# A nanobody against Hippea Hsp20

A binding site made largely of β-strands poses a mixed chemical problem: backbone groups need hydrogen-bond partners, while hydrophobic and charged side chains sit next to one another. The site on the heat shock protein Hsp20 from Hippea was of this kind, and the binder was a 122-residue nanobody. All structures and binding effects described here came from prediction, and none was measured.

Target sequence (possibly a single domain): MSQAIREIVRLLLIEKGPLWEPPCDIFEHKGVFTIELEITDLDTNKLSININDGKKITITGVKHKTIFKSSNYLRAERFFGSFKKQLDLPCSVRLKNIDYSDGILKITLIKE

Starting nanobody: QVQLQESGGGLVQAGGSLRLSCAASGTLGRIIAEGWYRQAPGKEREFVATIYGGIVAEYADSVKGRFTISRDNAKNTVYLQMNSLKPEDTAVYYCAVRDEANDNDNGEFPYWGQGTQVTVSS

Predicted structure:
Amino acid sequence: MSQAIREIVRLLLIEKGPLWEPPCDIFEHKGVFTIELEITDLDTNKLSININDGKKITITGVKHKTIFKSSNYLRAERFFGSFKKQLDLPCSVRLKNIDYSDGILKITLIKE
Amino acid sequence: QVQLQESGGGLVQAGGSLRLSCAASGTLGRIIAEGWYRQAPGKEREFVATIYGGIVAEYADSVKGRFTISRDNAKNTVYLQMNSLKPEDTAVYYCAVRDEANDNDNGEFPYWGQGTQVTVSS
Repeated sequence: MSQAIREIVRLLLIEKGPLWEPPCDIFEHKGVFTIELEITDLDTNKLSININDGKKITITGVKHKTIFKSSNYLRAERFFGSFKKQLDLPCSVRLKNIDYSDGILKITLIKE
Repeated sequence: QVQLQESGGGLVQAGGSLRLSCAASGTLGRIIAEGWYRQAPGKEREFVATIYGGIVAEYADSVKGRFTISRDNAKNTVYLQMNSLKPEDTAVYYCAVRDEANDNDNGEFPYWGQGTQVTVSS
């Protein structure tokens, strides 16, 4: 199997394979927690944020990617499709704000 | 400086649908959360739905699956689509808004509309 064909197969498996996990930063200031997820082309209609037991945050959604079918891909490393991020916070929180801009999903939570 | 105007209330038979609108005007920072609350006669005001950043919605258990909150960014308008209405949904419905300029650390809504009456007959 040529290297280009292996990369196409890998791309197809990622599209239909297991959930991927976006890079994430978490920081806190005076009881306000901020979660930043790096996700380009987020489908905001499929974004889900759940807070379990007040402090277990589950974030799921879908990232789209344009596939150029007439092209020979020489490298295909970008993740896309369904993602999941699970985070534990040190205290109980509730949702305050959600903002998505410049490929960053910003979730603001406040301490209960 | 911020004014909220609800519309779309009225009388409807059980099983019917209504769509509430809340238009925001005046001097606003960027809107970060928008919500709907309701109050039946003799009862405390209760949460119905909130949309955060125009993206993620939360619903009271009593309306989940029947009501949908959404936002039109171009018009600064939030909607509540109410389907499969029941007599117990009868209440005055209030919209609420939190903008960036009045985003306190407790997440409370500083701006409220006047309310629109929704009456569901059996």

Residues are numbered sequentially along each chain, without an antibody numbering scheme. In the starting model, the binder's CDR2 loop lay against the target's Thr44, Leu47, Ile49, Leu95, Lys96 and Ile98. CDR3 made polar contacts with the target's Arg94 and Lys96, and CDR1 reached its Asn97 and Asp99. Each design carried one change and was compared with the current lead, the best design up to that point.

## CDR3 beside the target's Arg94 and Lys96

The first design put phenylalanine in place of the binder's Asp103, and it ranked far worse than the starting nanobody. The aspartate had formed a salt bridge with the target's Lys96, whereas the variant could not be placed reliably on the target. An uncharged ring offers the lysine no counter-charge, which probably contributed, although the added bulk may also have mattered.

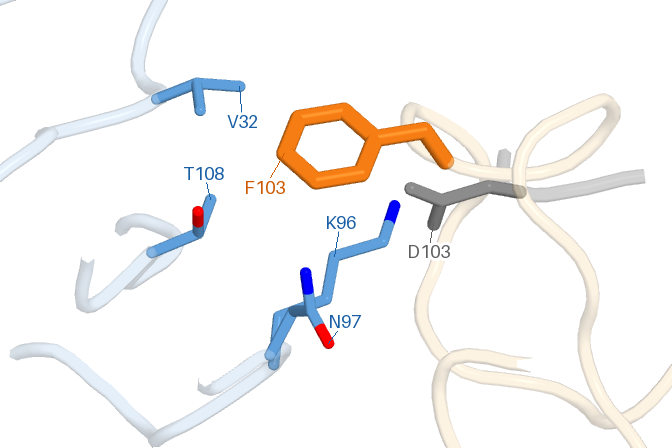
Phenylalanine in place of Asp103, with the old side chain in gray, the new one in orange, and the target's Val32, Lys96, Asn97 and Thr108 in blue. Each close-up shows one of several predicted models, with close polar atoms joined by dashes; a bond that most other predictions lack is treated as absent in the text.

Tyrosine in place of the binder's Arg98, also in CDR3, ranked far worse. Arginine had hydrogen-bonded to the backbone of the target's Lys96, and with tyrosine no dependable complex emerged. Tyrosine can donate a hydrogen bond, but its rigid ring may not deliver the donor to the spot that a flexible arginine reaches.

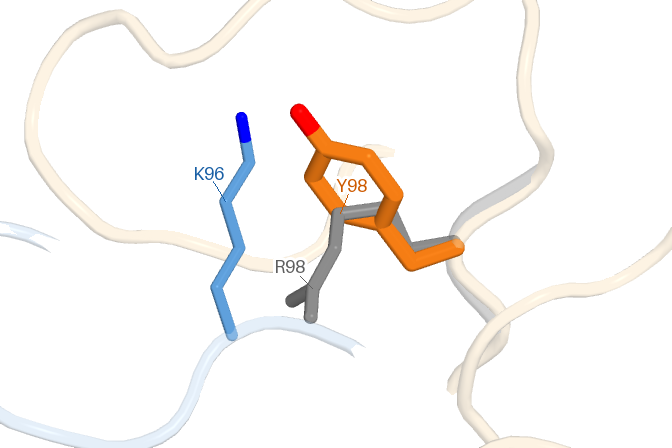
Tyrosine in place of Arg98, overlaid on the earlier design's pose, with the target's Lys96.

With alanine in place of the binder's Arg98, the ranking was again far worse. A methyl group cannot bond to the target's Lys96 backbone, and the binding arrangement became uncertain. Since a small residue fared badly too, the loss of arginine seemed a likelier cause than crowding.

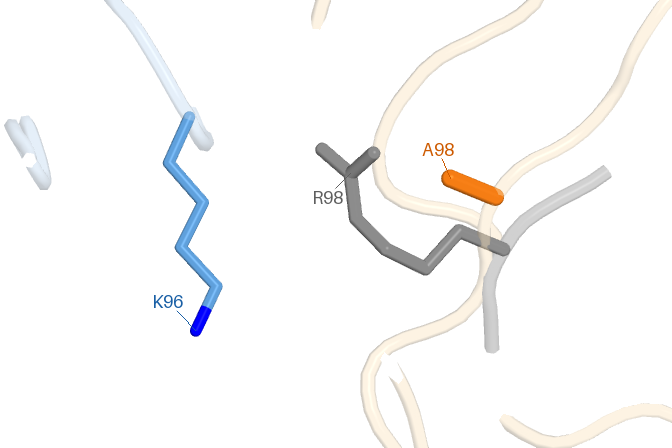
Alanine in place of Arg98, shown with the target's Lys96.

Glycine in place of the binder's Asn106 ranked better, and this design became the current lead. Both residues used their own backbone to hydrogen-bond with the target's Arg94, so the asparagine side chain was unnecessary for that bond. The unchanged contact did not explain the gain, though glycine may have let CDR3 adopt the required shape with less strain.

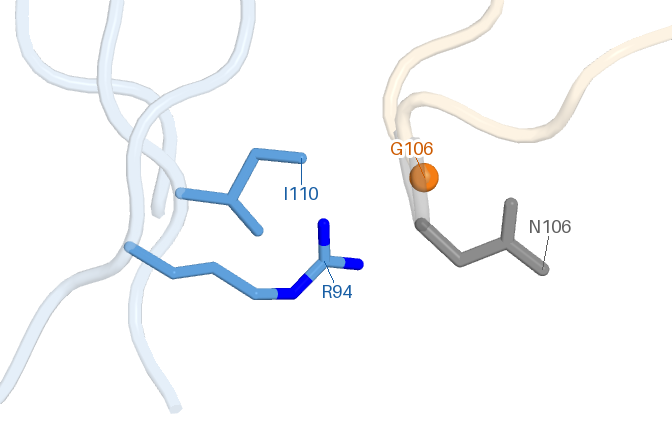
Glycine in place of Asn106, shown with the target's Arg94 and Ile110.

## CDR2 and CDR3 along the target's Leu95 to Asp99

A design with glycine in place of the binder's Ala57, in CDR2, ranked better and took over as the current lead, keeping Gly106. Alanine had made no consistent contact, while glycine grazed the target's Ile49, Leu95 and Ile98. Nearby, the binder's Tyr52 gained contact with the target's Asn97, and its Ile55 with the target's Ile98.

The same change cost the salt bridge between the binder's Arg30 and the target's Asp99, and the binder's Ile55 and Val56 left the target's Leu47. Removing the methyl group apparently let CDR2 settle closer to the strand, a fit that seemed to outweigh those losses.

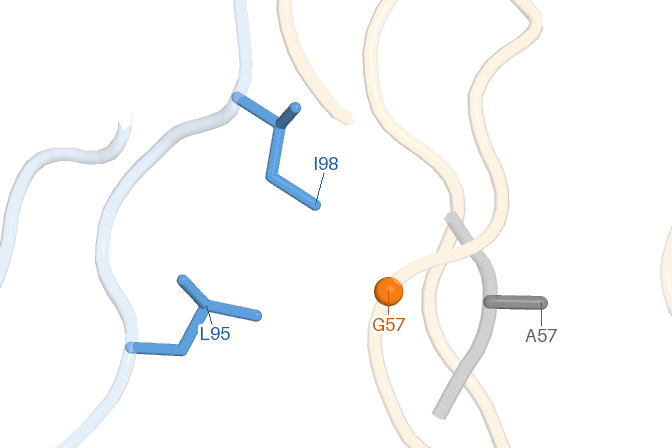
Glycine in place of Ala57, shown with the target's Leu95 and Ile98.

Lysine in place of the binder's new Gly57 ranked far worse. Glycine's light contact with the target's Ile49, Leu95 and Ile98 gave way to a complex with no trustworthy orientation. A long, charged side chain was probably a poor match for such close, hydrophobic surroundings.

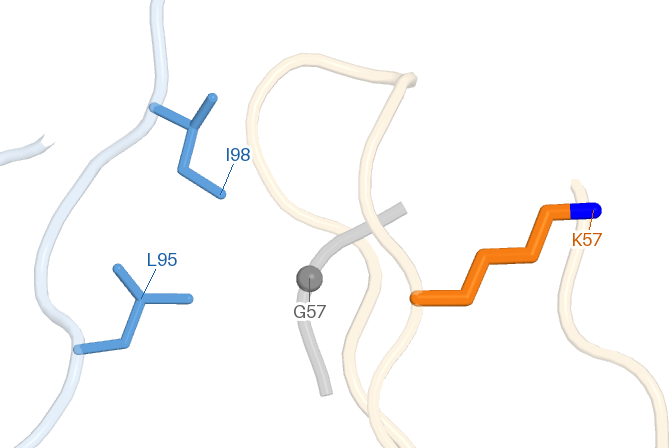
Lysine in place of Gly57, shown with the target's Leu95 and Ile98.

In CDR3, phenylalanine in place of the binder's Arg98 gave a design that ranked far worse than the current lead. The ring had no donor to take over the bond to the target's Lys96 backbone, and the nanobody's position was poorly defined. Hydrophobic bulk appeared to be no substitute for that polar link.

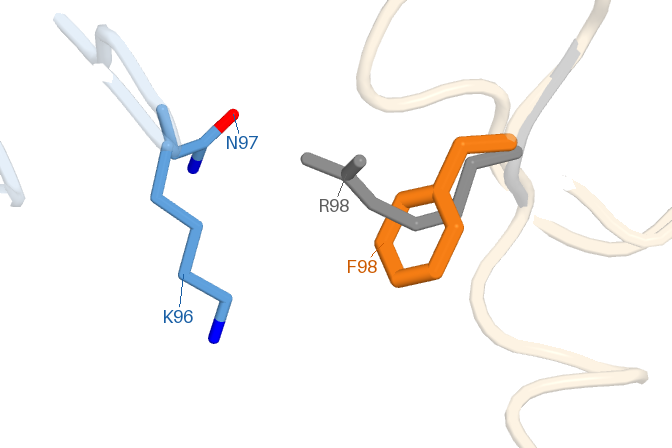
Phenylalanine in place of Arg98, overlaid on the earlier design's pose, with the target's Lys96 and Asn97.

The design carrying aspartate in place of the binder's Tyr52, in CDR2, ranked far worse. Tyrosine had lain across the target's Leu95, Lys96, Asn97 and Ile98, but the variant yielded no reliable model of the complex. A short carboxylate could hardly cover the same surface, and it would have brought a charge close to hydrophobic side chains.

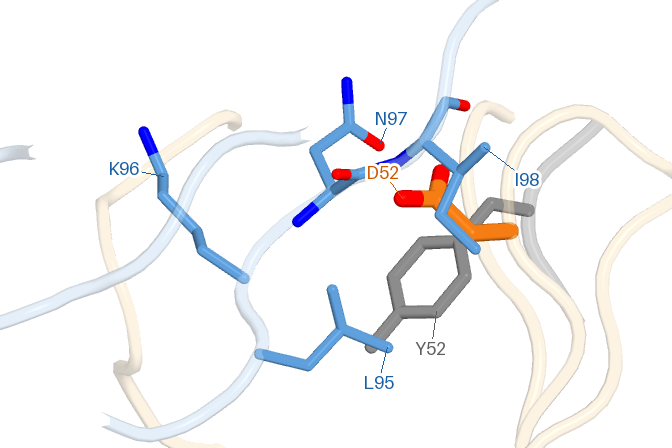
Aspartate in place of Tyr52, overlaid on the earlier design's pose, with the target's Leu95, Lys96, Asn97 and Ile98.

Asparagine in place of the binder's neighbouring Gly53 ranked better, and it joined Gly57 and Gly106 in the current lead. Glycine had had no lasting contact with the target. Asparagine hydrogen-bonded to the target's Asn97 and to the backbone of its Ile98, and rested against its Asp99. A compact amide can both donate and accept hydrogen bonds, which plausibly suited this polar part of the strand.

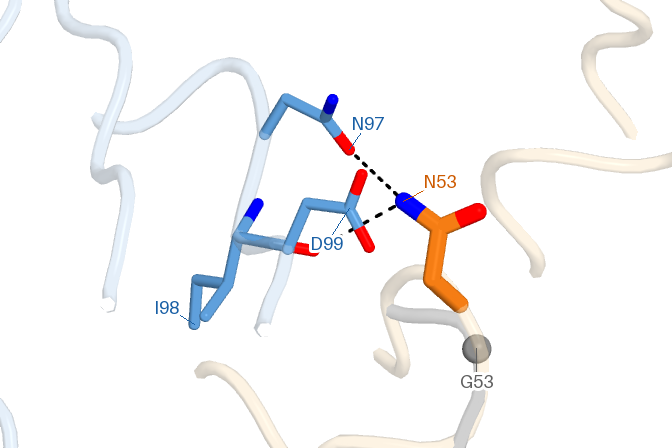
Asparagine in place of Gly53, shown with the target's Asn97, Ile98 and Asp99.

When histidine was put in place of the binder's Arg98, the design ranked far worse. Histidine kept no regular contact with the target, so the bond to the Lys96 backbone disappeared. The backbone hydrogen bond from the binder's Asn104 to that same lysine went too. This suggested that arginine both reached the strand itself and helped hold the rest of CDR3 in position.

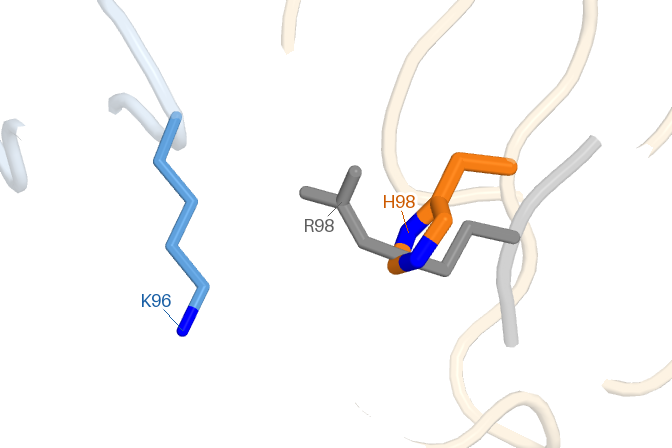
Histidine in place of Arg98, shown with the target's Lys96.

## CDR2 over the target's Leu95 and Ile98

Lysine in place of the binder's Gly57 was tried again, now with Asn53 present, and ranked far worse. Where glycine had skimmed the target's Ile49, Leu95 and Ile98, lysine once more left the docking unresolved. The hydrogen bonds available from Asn53 were evidently not enough to compensate.

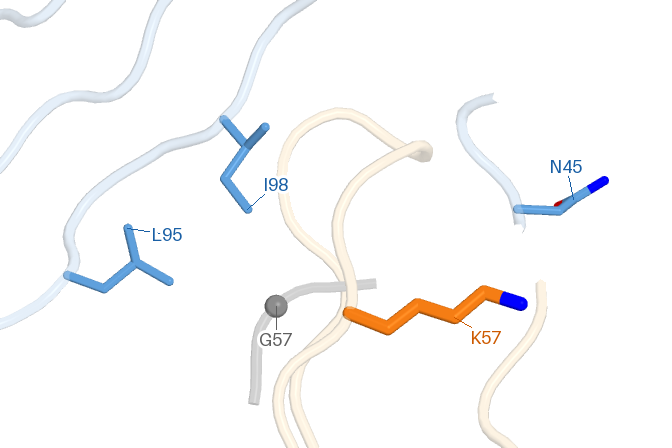
Lysine in place of Gly57, overlaid on the earlier design's pose, with the target's Asn45, Leu95 and Ile98.

Tryptophan in place of the binder's Tyr52 ranked far worse. It touched the same target residues as tyrosine, Leu95 through Ile98, and the binder's Lys64 gained a hydrogen bond to the target's Asn50. However, the binder's Glu58 lost contact with the target's Leu95, and the target's Lys96 lost both the backbone bond from the binder's Arg98 and the salt bridge with its Asp103. The larger ring probably shifted the nanobody enough to disturb CDR3, even though its own contacts looked intact.

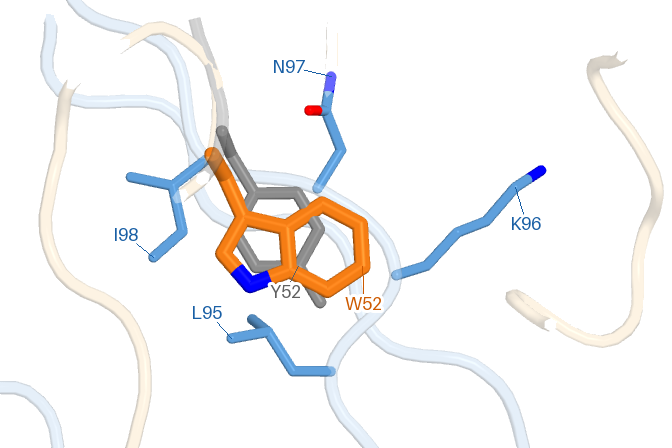
Tryptophan in place of Tyr52, shown with the target's Leu95, Lys96, Asn97 and Ile98.

A far worse ranking followed from threonine in place of the binder's Gly57. No credible arrangement replaced glycine's close approach to the target's Ile49, Leu95 and Ile98. Threonine is small and uncharged, but it branches right beside the backbone, where space was probably scarce.

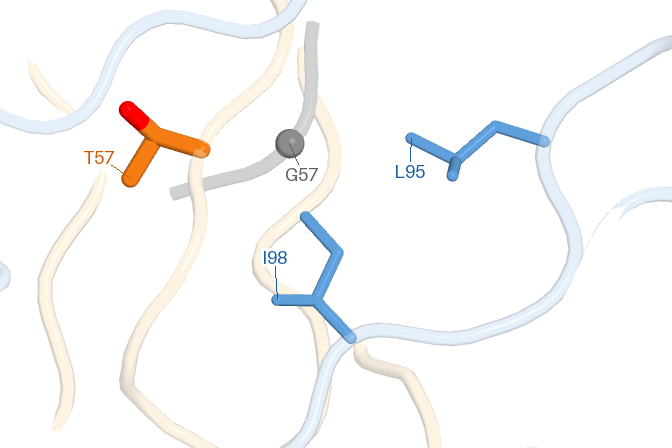
Threonine in place of Gly57, overlaid on the earlier design's pose, with the target's Leu95 and Ile98.

## CDR3 near the target's Ile110

With threonine in place of the binder's Asp105, the design ranked about the same, and the change was not carried forward. In the current lead, aspartate had only brushed the target's Lys96 and Ile110, and threonine made no persistent contact. Unlike the binder's Asp103, this acidic residue appeared to be peripheral.

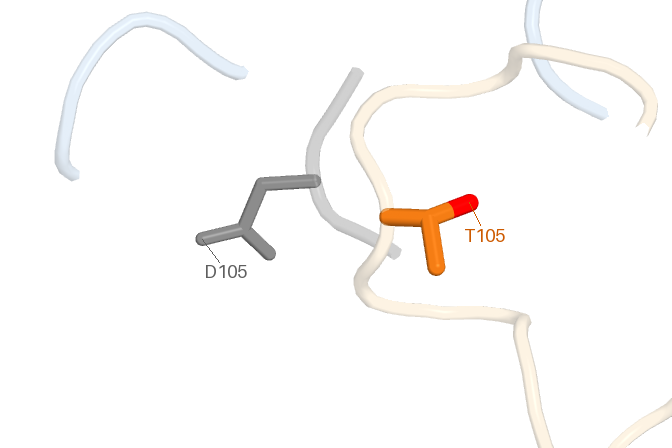
Threonine in place of Asp105, with the old binder overlaid on the new pose and no target residue near enough to be drawn.

## CDR2 facing the target's Ile49, Leu95 and Ile98

Arginine in place of the binder's Gly57 ranked far worse. Glycine had sat lightly against the target's Ile49, Leu95 and Ile98, whereas the arginine variant found no convincing placement. As with lysine, a long cationic side chain presumably had nowhere to go.

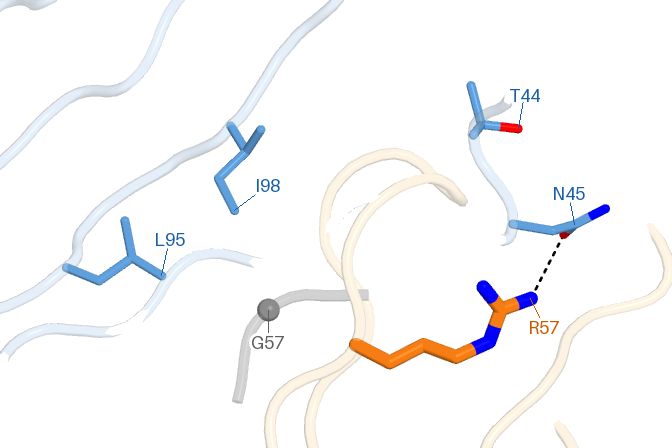
Arginine in place of Gly57, shown with the target's Thr44, Asn45, Leu95 and Ile98.

The ranking was also far worse for asparagine in place of the binder's Gly57, and the model of the complex was unreliable. The amide that had found polar partners at binder position 53 would here have faced the hydrocarbon side chains beside glycine, probably with too little room.

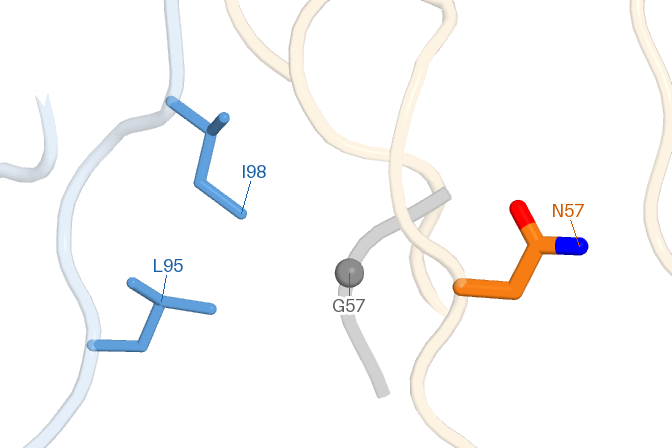
Asparagine in place of Gly57, shown with the target's Leu95 and Ile98.

Tyrosine in place of the binder's Gly57 produced a design that ranked far worse. Aromatic rings often suit leucine and isoleucine surfaces, yet no well-defined complex appeared. Glycine's slight contacts may have marked a tight approach of the backbone, with no cavity to fill.

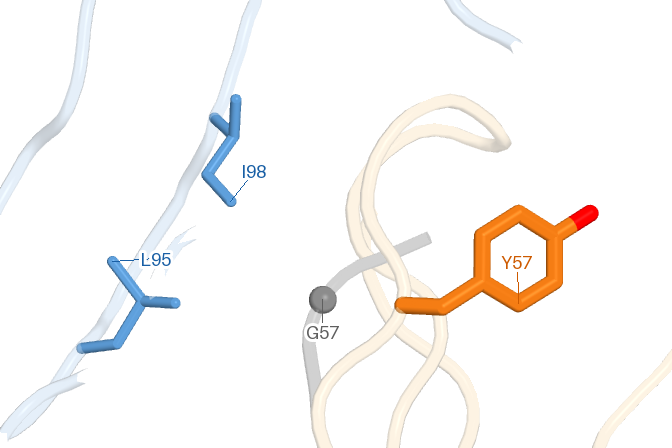
Tyrosine in place of Gly57, shown with the target's Leu95 and Ile98.

With tryptophan in place of the binder's Gly57, the design likewise ranked far worse. Its orientation on the target was uncertain, consistent with the large indole ring keeping CDR2 away from the patch that glycine had touched.

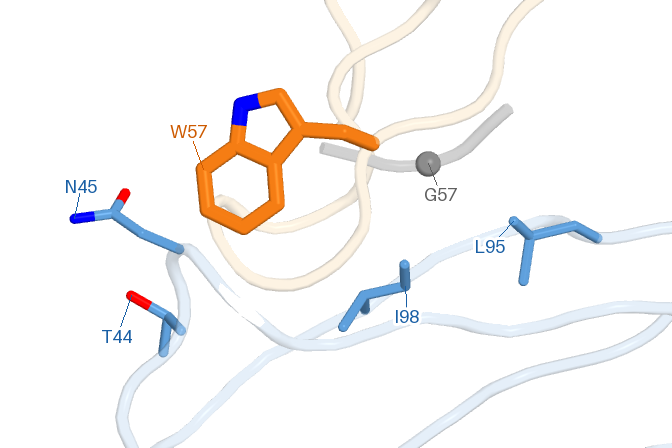
Tryptophan in place of Gly57, overlaid on the earlier design's pose, with the target's Thr44, Asn45, Leu95 and Ile98.

Leucine in place of the binder's Gly57 ranked far worse as well. It matched the chemistry of the target's Ile49, Leu95 and Ile98, but gave no dependable docking against them. Charged, polar, aromatic and aliphatic residues had all fared badly here, and glycine had ranked better even than alanine. Limited space, or a backbone shape that favors glycine, was therefore the likeliest explanation.

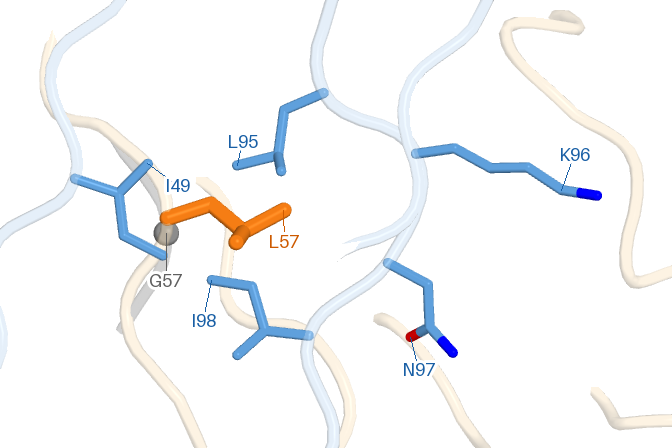
Leucine in place of Gly57, overlaid on the earlier design's pose, with the target's Ile49, Leu95, Lys96, Asn97 and Ile98.

## The whole interface

The best design overall combined asparagine in place of Gly53, glycine in place of Ala57 and glycine in place of Asn106. It ranked far better than the starting nanobody, and its interface was predicted with moderate confidence.

Final nanobody: QVQLQESGGGLVQAGGSLRLSCAASGTLGRIIAEGWYRQAPGKEREFVATIYNGIVGEYADSVKGRFTISRDNAKNTVYLQMNSLKPEDTAVYYCAVRDEANDNDGGEFPYWGQGTQVTVSS

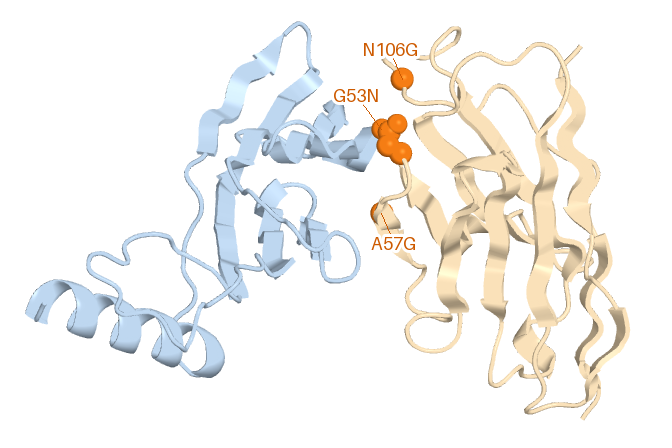
The final complex, with the target in pale blue, the binder in pale orange, and the side chains that differ from the start as orange spheres.

The predictions favored a binder that fitted closely along the target's Arg94 to Asp99. In CDR2, that meant tyrosine at position 52 to cover the target's Leu95 through Ile98, asparagine at 53 to bond with its Asn97 and Ile98 backbone, and no side chain at 57. The binder's Ile55 and Glu58 added contacts, though neither was varied.

In CDR3, the predictions favored arginine at 98 to reach the target's Lys96 backbone and aspartate at 103 to pair with that lysine's charge. Backbone hydrogen bonds from the binder's Asn104 and Gly106 completed the grip on the target's Lys96 and Arg94, while position 105 tolerated threonine. The changes predicted to be most harmful were adding bulk at binder position 57, replacing Arg98, exchanging Asp103 for a hydrophobic ring, and giving position 52 either a short acid or a larger ring.